# Fitting a nanobody to a mixed surface on Cas6

How can a few short loops satisfy a surface that is oily in one place and charged in the next? This site on the CRISPR-associated endoribonuclease Cas6 from Sarcina poses that problem, with hydrocarbon side chains and aromatic rings lying among lysines and polar backbone groups. The binder is a nanobody, with three loops, CDR1 to CDR3, on a supporting framework.

Target sequence, possibly a single domain: MKKKYYIETKVICFLKQDIARKDANYIIGNSINQSMFLDENLKELHKKSGFKFYSFDSFYPLSDKNGIYNKGSIYMFRLRSLNDNFANSIANILKKFQNEYFNVIAVEKNIRAKRTIESLISLTPIIITEKGSRGIKNDITTSCTPDAILTNLIKKYNSFNDTNISLEDVGEMFLLSQVTSKPLGMNYKGIKLIGLKYNFHIASNSLAQDLAFFAEAIGLGEKTSAIGSGFCHAVYL

Starting nanobody: QVQLVESGGGLVQPGRSLRLSCAASGYNLRLNPVAWYRQAPGKQRELVASIEVTGETNYADSVKGRFTISRDNGKNTVYLQMNSLKPEDTAVYYCNVPDFDYWGQGTQVTVSS

Co-folded model of the target and the binder:
């Protein structure tokens, strides 16, 4: 993988309304999309089918004991991208952005260099869905597995790098796969998607490390750019 | 079976210090956020401090600069160092893992002049 860094943008928000934790990622995702429509090139990126190669997490600090981010308080979310032009353009637009939910009061960009990854810990639920005869199904017991997560990651990696790596080529990337949450719901377009958090220990070989860095940047599973699912913390060697 | 056990509470004079511990069994505290709450008699339980998976910390305004949350991953323990204690810090202190709704039994802190 030629790209050796990603850009992380911290977006500091003043909340104008209470926001439920289960809705926060959808609201953040829609807010990013609204901001993209303010720039012609980003508007066209949003309209294209296929992978967008950016991810974001939920608000920091934690919601209150009732699962609410409070009106009148300041929160931050992180946005990561492997595309420098996107990262720079979206950061500039977000500096002045507001909607009914929050006002952006500060933006900070940081370059995050590739490092040897010991483990990936998901900070937001990882979503894997399947399609049935009537649309998307989300059966957590059969869909959100380490193999399904890795298959999805390889597909995105191949699309980004113009490669044709198979699951067989990767071999054993996840030396340990540990579920770290109960099933957690994320609201998406009027439906509730169920995901799991994981801790993955990463193999030391070059391909596993390239895939782990890619996942650190763009997230694990589906909907990483839509609702910020599968946003990861990397523990470095 | 997951268990959280708080310890380190007690009776102390104002201005003194205590260190609370939250030890876990059956669960690795590094993998999720951990929070300390407190509840005084007749009051609602309130957030005191939290530590994220990333290590980032957050504090209630009433304890900023006096209390420090930390995590020792080798001992699977989260601490609350409480300095410059005041009578209004008197409460039962609980540790919590929000994503699993795990709570400890609580430890009493009493600050009496």
């Amino acid at each position: 993988m030629k790209k050796k860094y990603y850009i992380e943008t911290k977006v500091i928000c003043f909340l104008k309304q209470d926001i439920a934790r289960k809705d926060a990622n959808y609201i953040i995702g829609n807010s990013i999309n609204q901001s993209m429509f303010l720039d012609e090139n980003l508007k066209e990126l949003h309209k294209k089918s296929g992978f967008k190669f950016y991810s974001f997490d939920s608000f920091y600090p934690l919601s209150d004991k009732n699962g609410i981010y409070n009106k009148g308080s300041i929160y931050m979310f992180r946005l990561r991208s492997l595309n420098d032009n996107f990262a720079n353009s979206i950061a500039n637009i977000l500096k002045k952005f507001q909607n009914e939910y929050f006002n952006v009061i500060a933006v900070e960009k940081n370059i995050r260099a590739k490092r040897t990854i010991e483990s990936l810990i998901s900070l937001t639920p990882i979503i894997i869905t399947e399609k049935g005869s009537r649309g998307i199904k989300n059966d957590i017991t059969t869909s959100c597995t380490p193999d399904a997560i890795l298959t999805n990651l390889i597909k995105k990696y191949n699309s980004f790098n113009d490669t044709n790596i198979s699951l067989e080529d990767v071999g054993e990337m996840f030396l340990l796969s540990q579920v770290t949450s109960k099933p957690l719901g994320m609201n998406y377009k009027g439906i509730k998607l169920i995901g799991l958090k994981y801790n993955f220990h990463i193999a030391s070989n070059s391909l596993a490390q390239d895939l782990a860095f890619f996942a650190e940047a763009i997230g694990l599973g589906e909907k990483t750019s839509a609702i910020g699912s599968g946003f990861c913390h990397a523990v470095y060697l | 079976q997951v268990q959280l056990v708080e310890s380190g509470g007690g009776l102390v004079q104002p201005g003194r210090s205590l260190r609370l511990s939250c030890a876990a069994s059956g669960y690795n505290l590094r993998l999720n956020p951990v929070a300390w709450y407190r509840q005084a008699p007749g009051k609602q339980r309130e957030l005191v401090a939290s530590i994220e998976v990333t290590g980032e910390t957050n504090y209630a305004d009433s304890v900023k600069g006096r209390f420090t949350i930390s995590r020792d991953n080798g001992k699977n323990t989260v601490y609350l160092q409480m300095n410059s204690l005041k009578p209004e810090d008197t409460a039962v202190y609980y540790c919590n893992v929000p994503d699993f709704d795990y709570w400890g039994q609580g430890t009493q802190v009493t600050v009496s002049s």

Numbering runs sequentially along each chain and follows no antibody scheme. All structures and outcomes here are computed, so experiments might show something different.

Initially, binder L31 and V53 share target I121, while the binder's CDR2 also lies along target Y60, P61 and L62. Binder N32 hydrogen-bonds to the target backbone, and binder D99 forms a salt bridge with target K197. Each step changes the binder and is compared with the parent sequence, the best design up to that point.

## Step 1: R30L, E52V, F100H

What happens when two charged residues turn hydrophobic and a CDR3 ring becomes more polar?

Result: Predicted affinity falls sharply, and the parent sequence stays. In the parent, binder E52 rests against target Y60 and L62, F100 meets target T180 and S181, and R30 only grazes the surface. The variant cannot be placed reliably, so the responsible change is unknown.

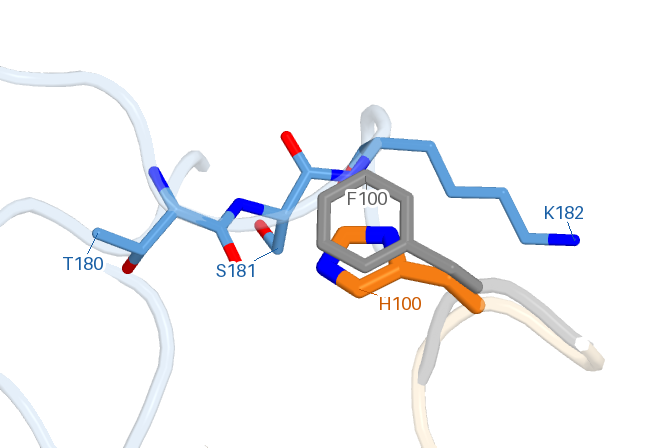
F100H is overlaid on the parent's pose near target T180, S181 and K182, with the old side chain gray, the new one orange and target residues blue. Only one of the repeated predictions is pictured each time, with dashes for its possible hydrogen bonds; the text follows the consensus of the predictions, so the two can differ.

## Step 2: N28K, F100L

How does a lysine in CDR1 combine with a leucine in CDR3?

Result: Computed binding goes up, and both changes enter the parent sequence. Binder position 28 has no lasting target contact before or after. L100 keeps phenylalanine's contact with target S181 but gives up T180. A flexible aliphatic chain may suit this loop better than a ring, though the contacts do not explain the gain.

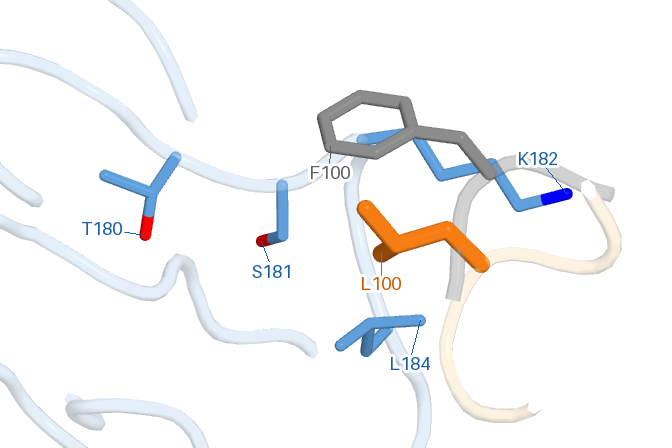
F100L is shown with target T180, S181, K182 and L184.

## Step 3: P33K, S50I, E52L, D99W

What follows from adding a lysine and three hydrophobic residues across the loops?

Result: The variant is far less likely to bind, by the model, and is set aside. Its placement is uncertain. Tryptophan cannot reproduce binder D99's salt bridges to target R21 and K197, and lysine brings charge where P33 meets the oily target L62. Either could be costly, as could replacing E52 beside target Y60 or enlarging S50 near L62.

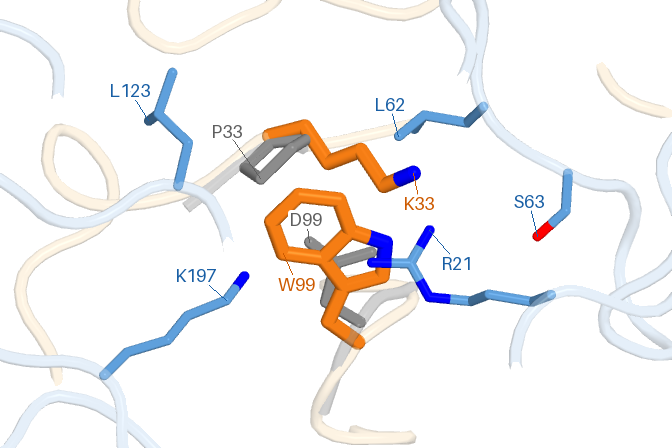
D99W and P33K are overlaid on the parent's pose with target R21, L62, S63, L123 and K197.

## Step 4: N32F, T54S, E56D, L100F

What do two phenylalanines and two shortened CDR2 side chains do?

Result: Computed binding goes down steeply, leaving the parent sequence in place. Binder N32 hydrogen-bonds to the backbone of target T180 and to K197, whereas F32 only leans on T180. S54, lacking threonine's methyl group, scarcely reaches target H233, and F100 loses steady contact. D56 still meets target Y60. Several losses probably add up.

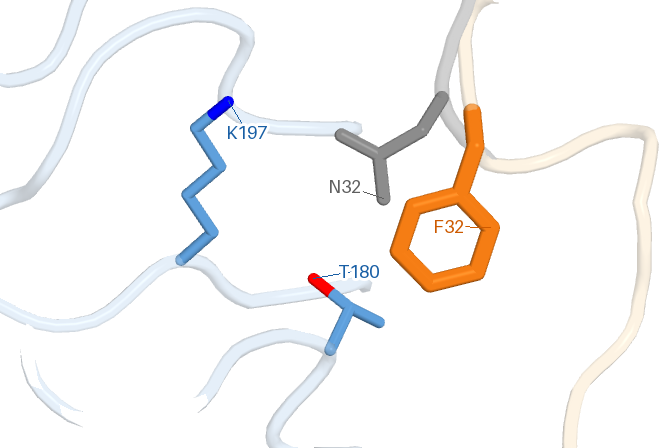
N32F is shown with target T180 and K197.

## Step 5: R30T, N58F, D99Y

How does the design respond to a threonine in CDR1 and new rings in CDR2 and CDR3?

Result: Predicted affinity is much lower, and nothing is kept. No dependable complex emerges. Binder R30 has little contact to lose, but N58 sits against target P61, and neutral tyrosine cannot replace D99's salt bridges. The missing charge is a plausible cause, although it is not tested alone.

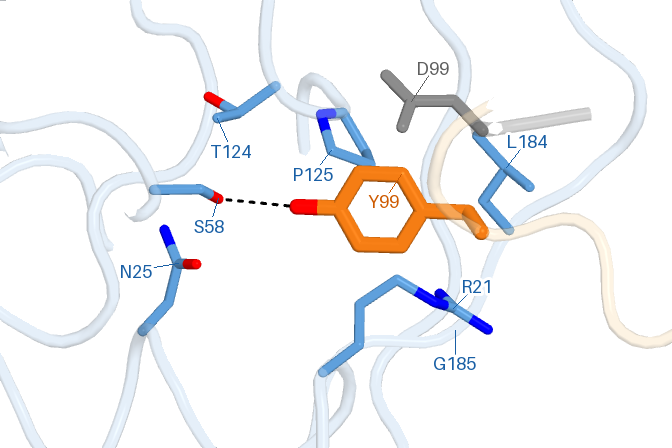
D99Y is shown with target R21, N25, S58, T124, P125, L184 and G185.

## Step 6: N32Q, P33L, E56D, N58D

What comes of two longer side chains in CDR1 and two aspartates in CDR2?

Result: The set is predicted to stabilize the complex and makes the new parent sequence. Binder Q32 keeps the hydrogen bond to the target T180 backbone but loses the one to K197. L33, D56 and D58 retain their predecessors' contacts with target L62, Y60 and P61, respectively.

Elsewhere, binder L47 gains contact with target L62 as binder P98 loses it. Binder D99 gives up its bridge to target R21, settles against K197 and adds a backbone-to-backbone hydrogen bond with K182. The gain may reflect this overall reseating, and no single change can claim it.

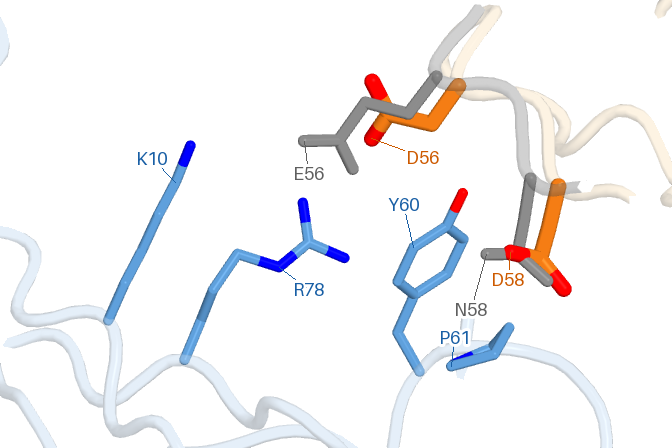
E56D and N58D are shown with target K10, Y60, P61 and R78.

## Step 7: V53M, T54F, D99E, L100Y

What if four side chains in CDR2 and CDR3 all grow?

Result: Predicted affinity drops a long way, so the parent sequence stands. The variant finds no clear position. In the parent, binder V53 nestles against target I121 and L123, T54 meets target H233, and L100 meets target S181, so added bulk may crowd these spots. E99 preserves the charge, but its extra carbon could misalign the bridge to target K197.

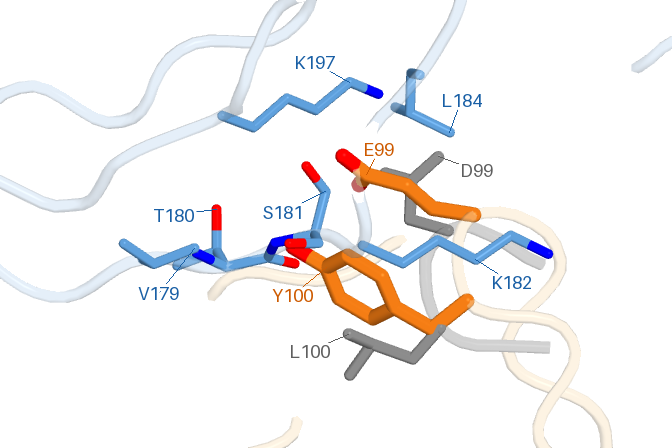
D99E and L100Y are overlaid on the parent's pose with target V179, T180, S181, K182, L184 and K197.

## Step 8: A35P, D58Y

What is the effect of proline at the end of CDR1 and tyrosine in CDR2?

Result: The pair is predicted to destabilize the complex severely and is dropped. Its binding geometry is unresolved. Binder A35 only brushes target L62, but proline removes a backbone hydrogen-bond donor and could distort the nanobody itself. Tyrosine may also be too large where D58 meets target P61.

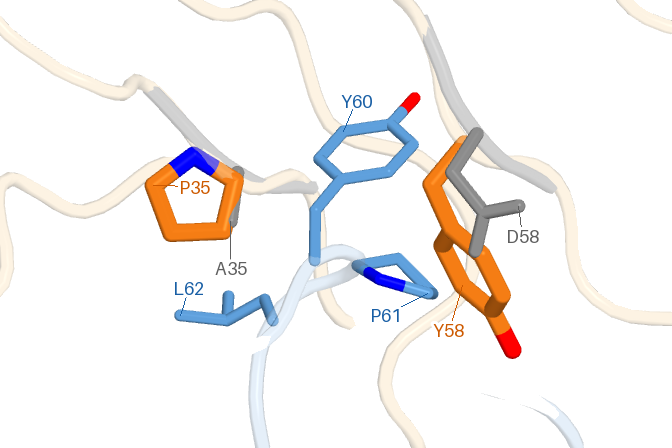
D58Y and A35P are overlaid on the parent's pose with target Y60, P61 and L62.

## Step 9: L31D, T54Y

How do an acid in CDR1 and an aromatic residue in CDR2 fare together?

Result: By the model, binding becomes much less likely, and the parent sequence remains. No trustworthy placement appears. Binder L31 lies against the target's strand surface around N199, where burying an aspartate would probably cost favorable contact with water. Tyrosine, like phenylalanine earlier, puts a large ring where T54 meets target H233.

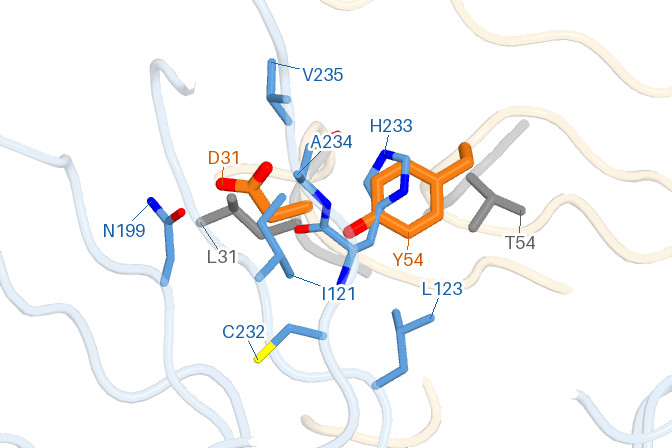
L31D and T54Y are overlaid on the parent's pose with target I121, L123, N199, C232, H233, A234 and V235.

## Step 10: Q32F, D58N

What happens when one amide leaves CDR1 and another returns to CDR2?

Result: Computed binding goes down heavily, and neither change is kept. The variant has no convincing placement. Phenylalanine's side chain cannot supply binder Q32's hydrogen bond to the target T180 backbone. N58 has already sat beside target P61 in earlier parents, so F32 is the likelier cause.

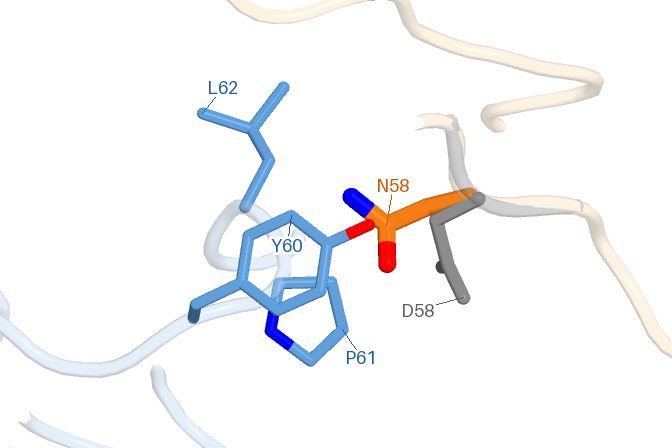
D58N is overlaid on the parent's pose with target Y60, P61 and L62.

## Step 11: R30S, T57V, D58N

What follows from removing two opposite charges and a hydroxyl group?

Result: Predicted affinity rises, and all three changes join the parent sequence. Binder S30 abandons arginine's faint contact with target N199 and H201. V57 retains the hydrogen bond to target Y60, which uses the binder's backbone and needs no hydroxyl. N58 meets target P61 as aspartate does. These contacts leave the gain unexplained, but tolerance of N58 adds to the suspicion of F32 in step 10.

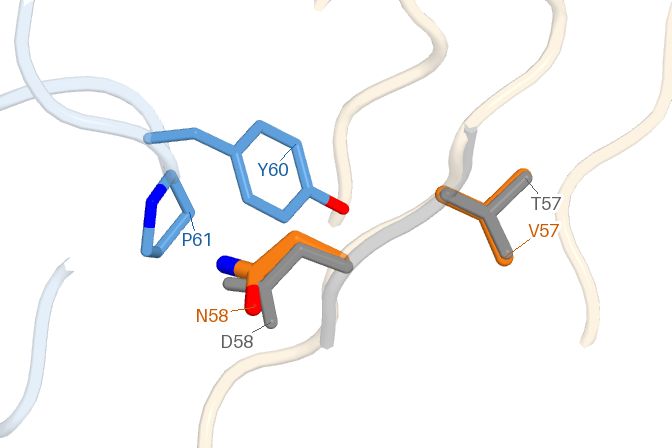
D58N and T57V are shown with target Y60 and P61.

## Step 12: T54L, D56Y, L100H

How do leucine and tyrosine in CDR2 combine with histidine in CDR3?

Result: Predicted affinity is far lower, so the parent sequence carries on. The model cannot settle on a complex. The changes enlarge binder T54 beside target H233, remove D56's charge beside target Y60, and put a polar ring where L100 meets target S181. Their effects cannot be separated.

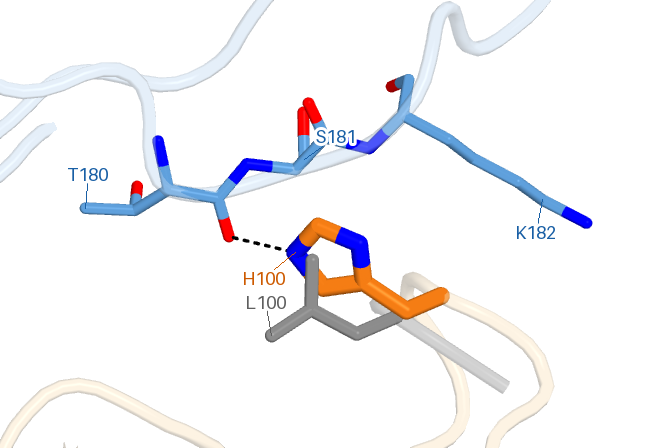
L100H is shown with target T180, S181 and K182.

## Step 13: Q32S, A35V, V53L, T54V

What do four modest adjustments of size and polarity amount to?

Result: The variant is much less likely to bind, by the model, and is discarded. Its position is again uncertain. Serine may be too short for binder Q32's bond to target T180. V35 adds bulk near target L62, and L53 does so by target I121 and L123. V54 keeps threonine's shape but lacks its hydroxyl, so even similar residues may not be interchangeable here.

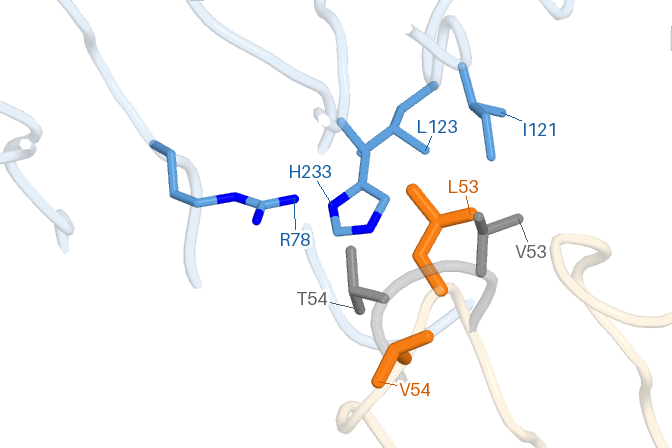
V53L and T54V are overlaid on the parent's pose with target R78, I121, L123 and H233.

## Step 14: Q32I, L100I

What does isoleucine do in both CDR1 and CDR3?

Result: Computed binding goes down, and the parent sequence is retained. Binder I100 still meets target S181, but I32 loses the hydrogen bond to target T180 and hardly reaches it. Binder Y27 now lies against T180 and bonds to its backbone, perhaps compensating in part.

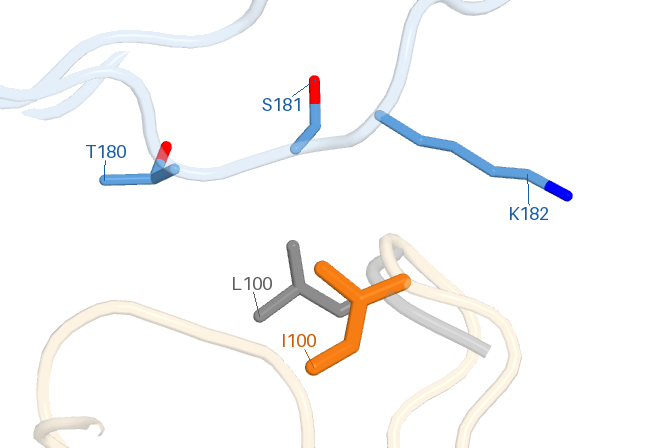
L100I is shown with target T180, S181 and K182.

## Step 15: S50G, D56F, V57T, L100V

What happens when CDR2 gains glycine, phenylalanine and threonine while CDR3 takes valine?

Result: These changes are predicted to destabilize the complex greatly, and none is kept. Binder F56 and V100 still reach target Y60 and S181, respectively, and binder Y27 gains a bond to the target T180 backbone. However, G50 loses its light touch on target L62, and T57 loses the backbone bond to Y60. Threonine makes that bond in earlier parents, so the neighboring changes may have shifted CDR2.

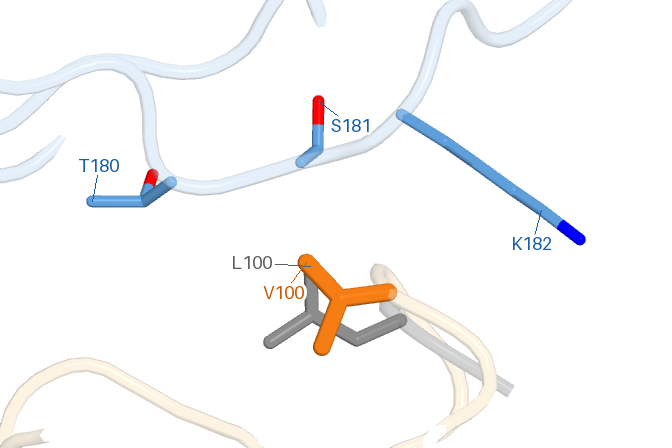
L100V is shown with target T180, S181 and K182.

## Step 16: L31F, E52F, T54S, N58V

How do two new rings fare alongside serine and valine?

Result: Predicted affinity falls steeply, and the parent sequence is unchanged. The variant cannot be positioned with confidence. Rings may crowd binder position 31 against target T180 and N199, and position 52 against target Y60. S54 and V58 also alter the residues facing target H233 and P61, so the cause remains open.

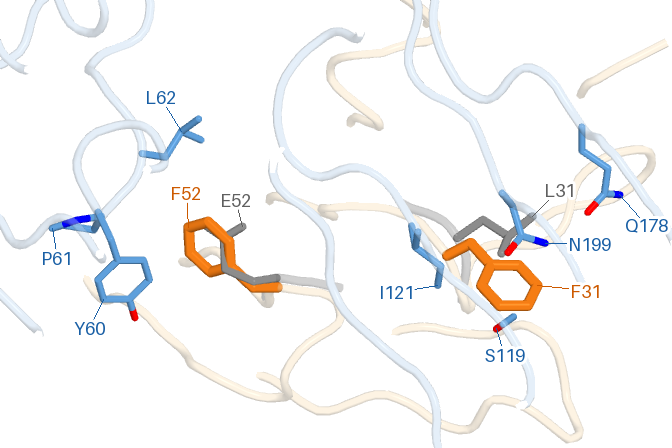
L31F and E52F are overlaid on the parent's pose with target Y60, P61, L62, S119, I121, Q178 and N199.

## The resulting design

The best design overall comes from step 11. It differs from the start by N28K, R30S, N32Q, P33L, E56D, T57V and F100L, with position 58 back at asparagine. Its predicted affinity is far higher than the start's, and its interface is modelled with confidence.

Final nanobody: QVQLVESGGGLVQPGRSLRLSCAASGYKLSLQLVAWYRQAPGKQRELVASIEVTGDVNYADSVKGRFTISRDNGKNTVYLQMNSLKPEDTAVYYCNVPDLDYWGQGTQVTVSS

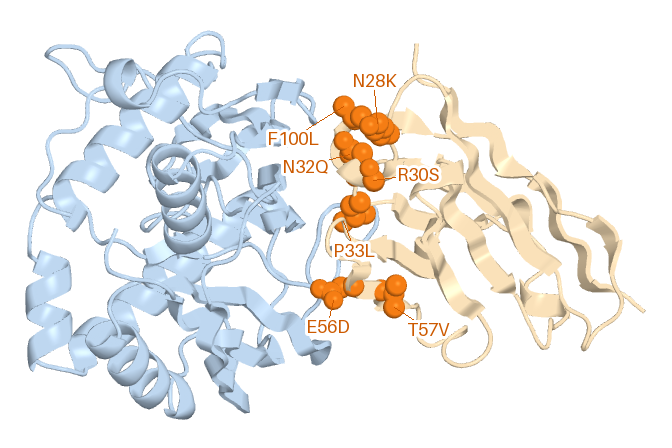
The final complex shows the target in pale blue, the binder in pale orange and side chains that differ from the start as orange spheres.

## What this target wants

The predictions favor precisely placed polar groups among medium-sized hydrophobic ones. At binder position 32, they favor an amide that reaches the target T180 backbone. At 99, they favor aspartate, which pairs with target K197 while its backbone bonds to K182.

Binder leucines suit position 31 against target T180 and N199, positions 33 and 47 against target L62, and position 100 against target S181. Binder V53 covers target I121 and L123, with T54 beside target H233. Around target Y60 and P61, the favored binder arrangement is acidic E52 and D56, a backbone hydrogen bond from position 57, and a small polar residue at 58. Binder Y37 and Q44 add framework contact with target K65.

The predictions argue against new aromatic rings at the interface, losing the amide at binder position 32, and replacing binder E52, T54 or D99. Because every step combines changes, these preferences are inferred from recurring patterns and remain untested one by one.